Designing a minibinder for bacterial integration host factor subunit alpha

The target is integration host factor subunit alpha: MSKTLTKAEIVDAIYEKTDRNRAEVKGVVESLLGIMKQAIKKDHALLISGFGKFEAYDKKARKGRNPQTDETITLPPRKVVVFRLSRKFRAELNE

The starting binder is: EPESNRERFLRATRELAKSGKDDRFAKFLEESEGLSDNEFAAKAFKLIVSILKDAVGSKEDEYRIVRQLGALAFADGGEVEFLEDE

Predicted complex (target, then binder):
């Protein structure tokens, strides 16, 4: 069963490596998340060479059909972010 | 004057570099001058992944770290869906 890393667990792991004030570790983590949000907001993508690319898409409202009830429904517009593995990283994981 | 996320990252990294226990913080500071916003973001992301990888130790865990940082940045708060490409 995979274990999801929380923000607190990420802070703890870095804290153990630096033995510094926990507030400074939290500052690094929180500012990184903010930097990532800003990159997507500004450029709609964030390329991390060797790992992959985060890309944002705007999915438009569209008509759908519920196959169970045969009713037409409207799917609202939404923003999504997708992470696409680089070829290098995918190859490394399959080794 | 409000502190940008880049300025906050640099300030906190300078404090962590003072510990002397891990030279990756100091190396990041040397290498981060003159970077575009996207270059800075990528390098900052890699720094944090590198440190966390030492705690967990495998390529599968490295991928998991990358995904969790993405989920925390984009899915937290519920306004944006974070999807994994197949």

All structures and outcomes here come from computational prediction, not from experiment.

Does Arg6→Lys/Phe40→Tyr/Lys59→Ile/Asp85→Asn reduce predicted binding, given that binder Lys59 forms a salt bridge with target Glu92? No, binding holds. Ile59 lies against target Phe89, Glu92 and Leu93, so hydrophobic contact may offset the lost bridge. Only improvements are carried forward, and the starting binder remains the parent sequence.

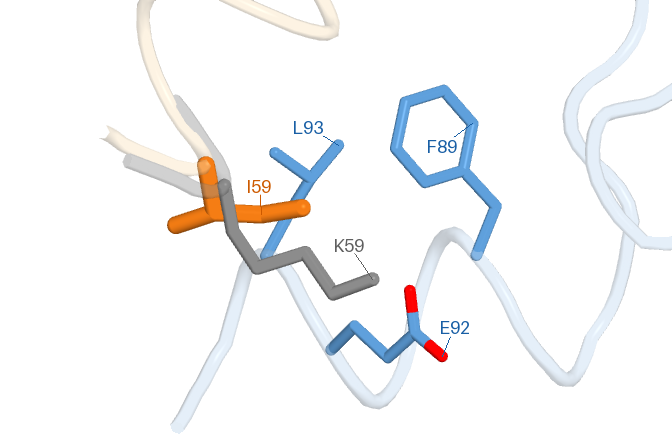
Lys59→Ile, with the old side chain gray, the new one orange, and target Phe89, Glu92 and Leu93 blue. In every panel, a dashed line is a polar contact in that particular model; only those that persist from model to model count as bonds in the text.

What consequence does Arg6→Asn/Arg8→Asn/Phe9→Tyr/Asp22→Glu have, when binder Arg8 pairs with target Glu30 and binder Phe9 meets target Val28, Ser31, Leu32 and Ile35? Essentially none; predicted binding is unchanged. Asn8 loses the salt bridge, but Tyr9 keeps the ring's neighbors, which may matter more.

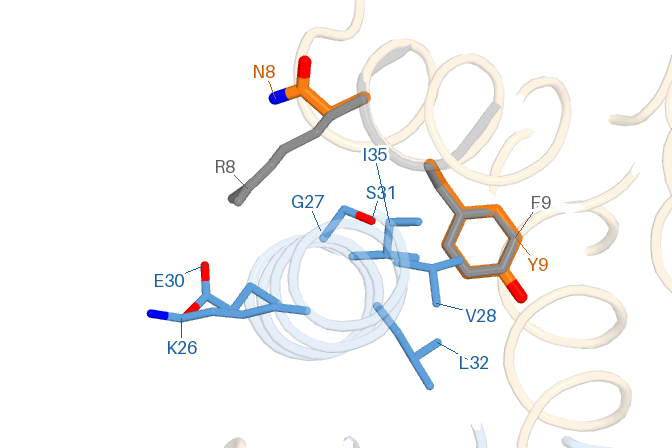
Phe9→Tyr and Arg8→Asn near target Val28, Glu30, Ser31 and Ile35.

Binder Tyr63 touches target Leu85, Phe89 and Leu93, and binder Gln68 hydrogen-bonds to the target's Leu5 backbone. What does Tyr63→Val/Gln68→Met/Leu72→Phe do to predicted affinity? It lowers it. Val63 no longer reaches Leu85 and Met68 loses the hydrogen bond, losses that apparently outweigh Phe72's added contact with target Thr6 and Ile10.

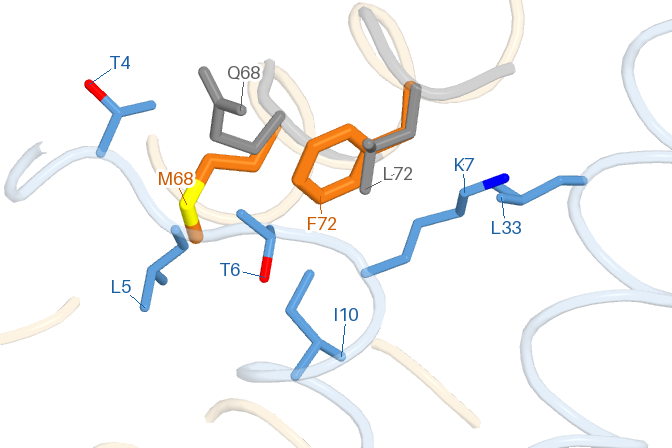
Leu72→Phe and Gln68→Met near target Leu5, Lys7, Ile10 and Leu33.

Does Ile65→Val/Val80→Ala/Asp85→Trp reduce computed binding, when binder Val80 and Asp85 lie along the target strand spanning Lys79 to Arg84? No, binding holds. Both positions lose their former contacts almost entirely, but Trp85 finds target Leu85 and Leu93, perhaps compensating.

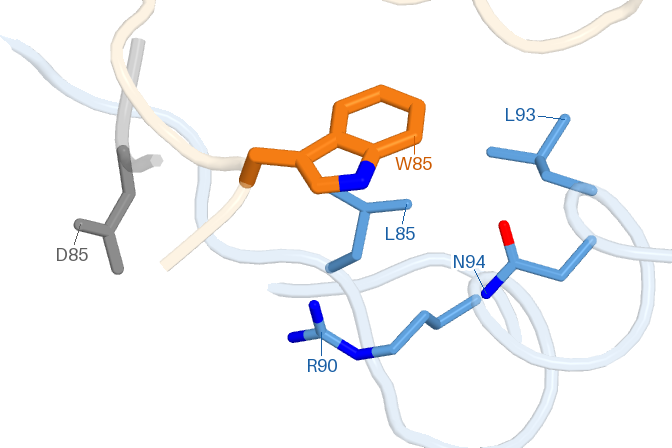
Asp85→Trp near target Leu85 and Leu93, with the old binder overlaid on the new pose.

Binder Gly70 grazes target Met36 and Phe54, and binder Ala73 meets target Leu33 and Met36. What follows from Ala42→Phe/Gly70→Leu/Ala73→Tyr? Predicted binding becomes far weaker. Leu70 contacts target Phe54 and Phe83, Tyr73 reaches target Lys37 and Ile40, and binder Phe45 parts from Phe54. The added bulk probably disturbs a close fit.

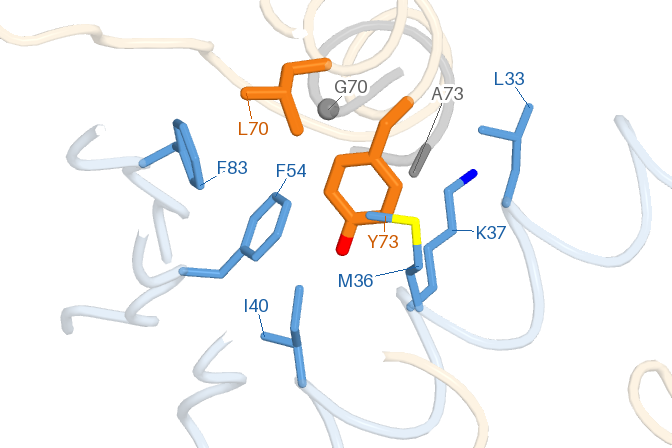
Ala73→Tyr and Gly70→Leu near target Met36, Ile40, Phe54 and Phe83.

Binder Leu16 touches target residues including Thr18, Val25 and Val28, and binder Ile48 meets target Ile14, Val28 and Leu32. What does Leu16→Ala/Ile48→Ala/Arg64→Gly/Gly70→Ala do to modelled affinity? It lowers it. Ala70 gains target Phe54, but Ala16 and Ala48 scarcely reach the target, likely leaving hydrophobic surface poorly covered.

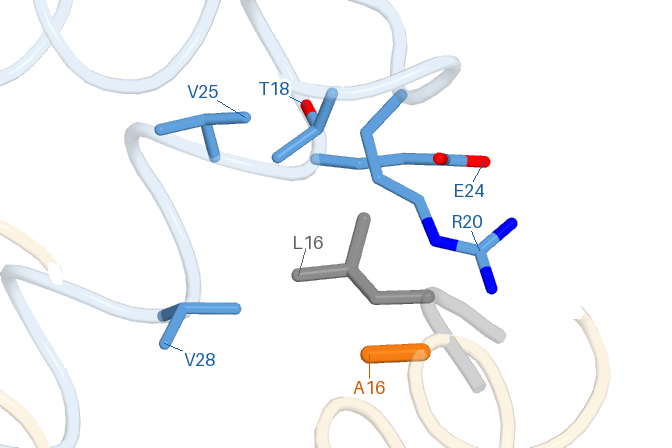
Leu16→Ala near target Thr18, Arg20, Val25 and Val28.

Does Lys46→Tyr/Tyr63→Trp/Val66→Leu reduce predicted binding, given that binder Lys46 hydrogen-bonds to target Ser49 and binder Val66 touches target Phe51 and Phe83? Yes, it reduces it. Tyr46 loses the Ser49 bonds, Trp63 adds Phe83, and Leu66 trades Phe51 for target Phe54 and Phe89. The extra packing may not replace the polar anchor.

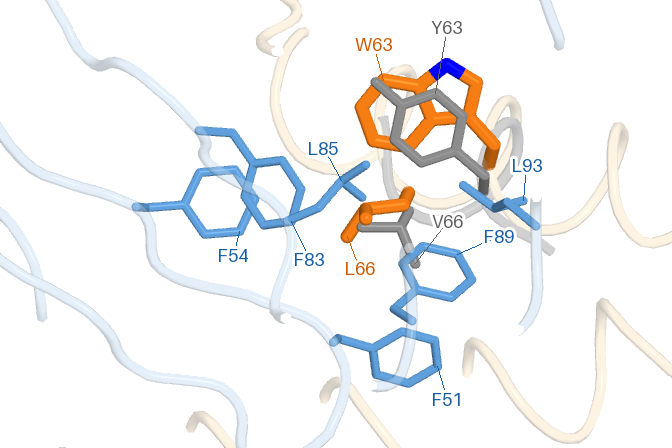
Tyr63→Trp and Val66→Leu near target Phe51, Phe54, Phe83 and Phe89.

What consequence does Leu16→Val/Ile48→Tyr/Leu83→His have, when binder Leu16 and Ile48 both touch target Val28 and binder Leu83 pairs with the target strand? Computed binding is about the same. Val16 retains target Thr18 and Val28, Tyr48 meets target Ile14, Val29 and Leu32, and His83 still bonds to the strand's backbone. Unlike alanines, Val16 and Tyr48 seem to preserve enough packing.

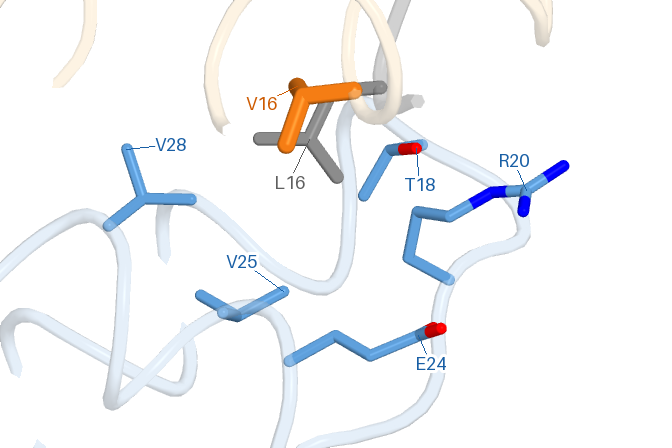
Leu16→Val near target Thr18, Arg20 and Val28.

Binder Asn5 hydrogen-bonds to target Gln38, and binder Ala12 meets target Glu24, Gly27 and Val28. What does Asn5→Asp/Ala12→Leu/Glu60→Arg/Asp85→Asn do to predicted affinity? It raises it, and this candidate becomes the parent sequence. Asp5 rests on target Ser31 and Gly34, Leu12 covers Glu24 and Gly27, and Asn85 bonds to target Arg90. Binder Glu15 gains a salt bridge to target Arg20, but that also appears in neutral candidates, so the contacts do not clearly explain the gain.

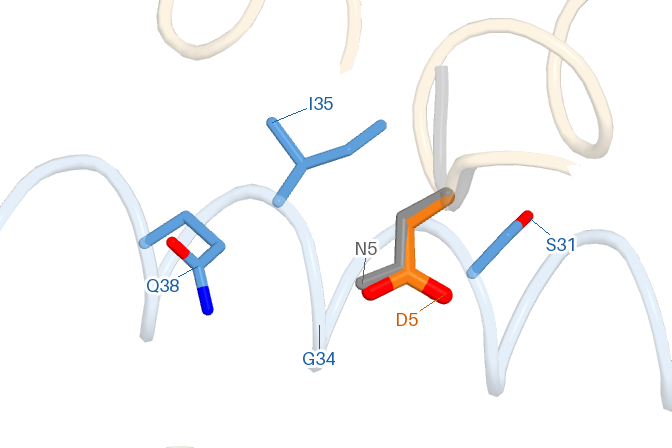
Asn5→Asp near target Ser31, Gly34, Ile35 and Gln38.

Does Lys21→Arg/Arg60→Leu/Ile65→Val/Ala73→Gln reduce modelled binding, when binder Lys21 pairs with target Asp19 and binder Ala73 sits against target Leu33 and Met36? Yes, it reduces it. Arg21 keeps the salt bridge and Gln73 bonds to target Lys37, but binder Phe45 again loses target Phe54. As with tyrosine, position 73 may be overfilled.

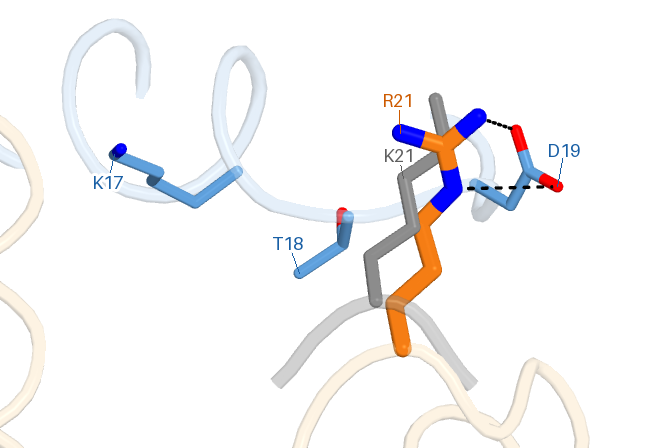
Lys21→Arg near target Lys17, Thr18 and Asp19.

Binder Phe74 touches target Met36, Ile40, Phe54 and Val81. What consequence does Phe74→Leu/Leu83→Ile/Glu86→Gly have? Predicted binding is essentially unchanged. Leu74 keeps only Val81 and Ile83 touches target Val82, suggesting that the ring is less essential than it looks.

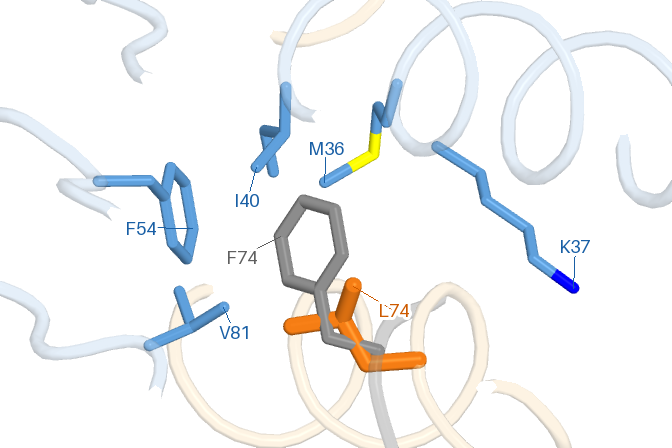
Phe74→Leu near target Met36, Ile40, Phe54 and Val81.

Binder Glu62 meets target Phe51 and Phe89, and binder Leu72 meets target Lys7 and Leu33. What does Arg6→Val/Glu62→Phe/Leu72→Trp/Glu79→Gln do to expected affinity? It lowers it. Phe62 adds target Leu93 and Trp72 spreads onto target Leu5, Thr6 and Ile10, yet polar links to target Lys17, Ser49 and Val81 are lost. The larger rings may shift the binder.

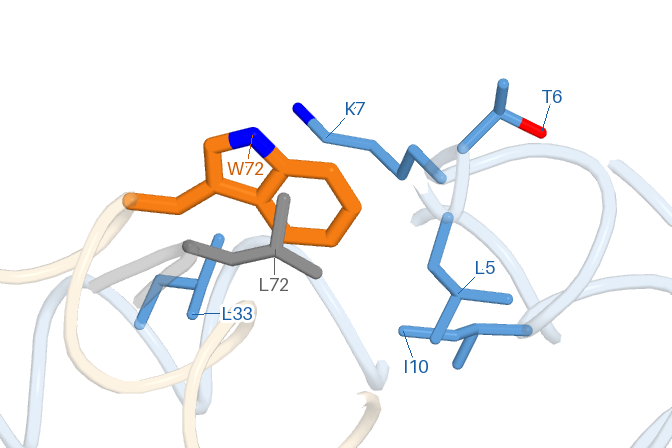
Leu72→Trp near target Leu5, Lys7, Ile10 and Leu33.

Does Leu12→His/Lys59→Trp/Gln68→Val/Phe74→Met reduce predicted binding, when binder Lys59, Gln68 and Phe74 engage target Glu92, Leu5 and the Met36 patch, respectively? Yes, it reduces it. His12 bonds to target Glu24, Trp59 loses the salt bridge, and Met74 keeps only target Val81. Similar losses are tolerated in earlier candidates, so Val68's missing hydrogen bond to Leu5 is a likelier cause.

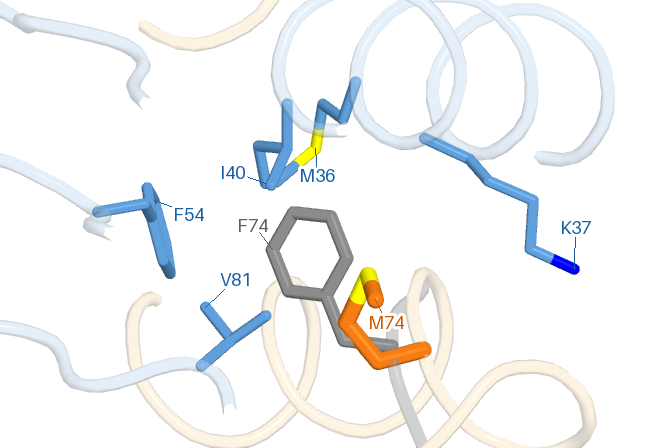
Phe74→Met near target Met36, Ile40, Phe54 and Val81.

Binder Asp61 has no stable target contact, Gly78 just brushes target Lys79, and binder Leu83 meets target Val82 and Arg84. What follows from Asp61→Glu/Gly78→Tyr/Leu83→Ile? Predicted binding becomes stronger, making this the parent sequence. Tyr78 covers target Ile40, Lys79, Val80 and Val81, and Ile83 makes a backbone hydrogen bond with target Phe83. Both plausibly secure the strand pairing, though neither is tested alone.

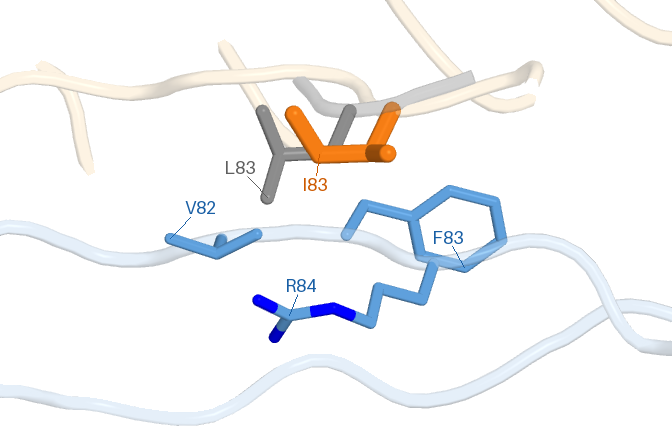
Leu83→Ile near target Val82, Phe83 and Arg84.

Beside binder Tyr78, Glu79 pairs with the target strand and forms a salt bridge to its Arg78. What does Leu52→Val/Tyr78→Asp/Glu79→Phe do to computed affinity? It lowers it. Asp78 pairs with target Lys41 and Phe79 takes over some of the tyrosine's packing, but position 79's salt bridge and backbone bonds vanish, probably loosening the strand.

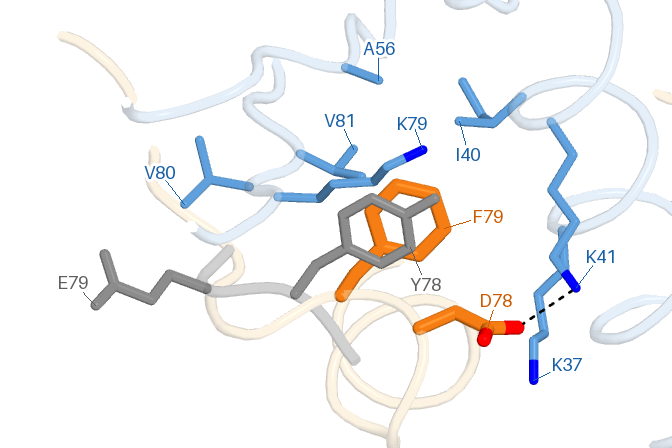
Glu79→Phe and Tyr78→Asp near target Ile40, Lys41 and Val81, with the old binder overlaid on the new pose.

Does Leu12→Val/Glu15→Arg/Glu62→Tyr/Gly77→Trp reduce predicted binding, when binder Leu12 covers target Glu24 and Gly27 and binder Glu15 pairs with target Arg20? Yes, it reduces it greatly. Val12 trades Gly27 for target Val28, Arg15 pairs with Glu24, and Trp77 meets target Lys37. Binder Phe45 loses target Phe54, and binder Lys59 its salt bridge, hinting that the new bulk unsettles the wider interface.

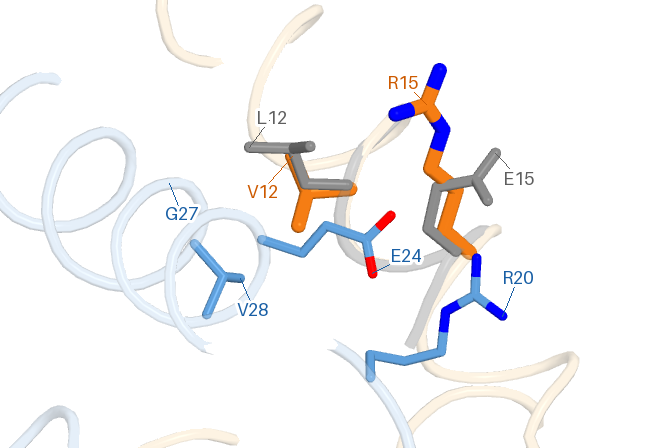
Glu15→Arg and Leu12→Val near target Arg20, Glu24, Gly27 and Val28.

The best predicted design overall carries Asn5→Asp/Ala12→Leu/Glu60→Arg/Asp61→Glu/Gly78→Tyr/Leu83→Ile/Asp85→Asn: EPESDRERFLRLTRELAKSGKDDRFAKFLEESEGLSDNEFAAKAFKLIVSILKDAVGSKREEYRIVRQLGALAFADGYEVEFIENE

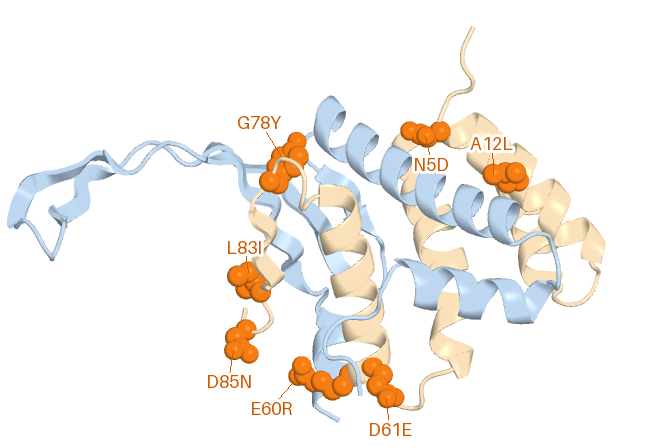
The final complex, with the target pale blue, the binder pale orange, and side chains that differ from the start as orange spheres.

The predictions favor a hydrophobic binder face: an aromatic ring at position 9, side chains larger than alanine at 16 and 48, Phe45 seated on target Phe54, and Tyr63 against target Leu85, Phe89 and Leu93. They also favor backbone pairing with the target strand, supported by binder Tyr78, Glu79 and Ile83, and hydrogen bonds from binder Lys46 and Gln68 to target Ser49 and Leu5. Binder positions 59, 74 and 85 tolerate some change.

Because substitutions come in groups, individual preferences remain inferences. With that caution, the predictions favor keeping binder positions 70 and 73 small and avoiding aromatic rings at 62 and 72. Added bulk fares poorly when it costs existing packing or hydrogen bonds.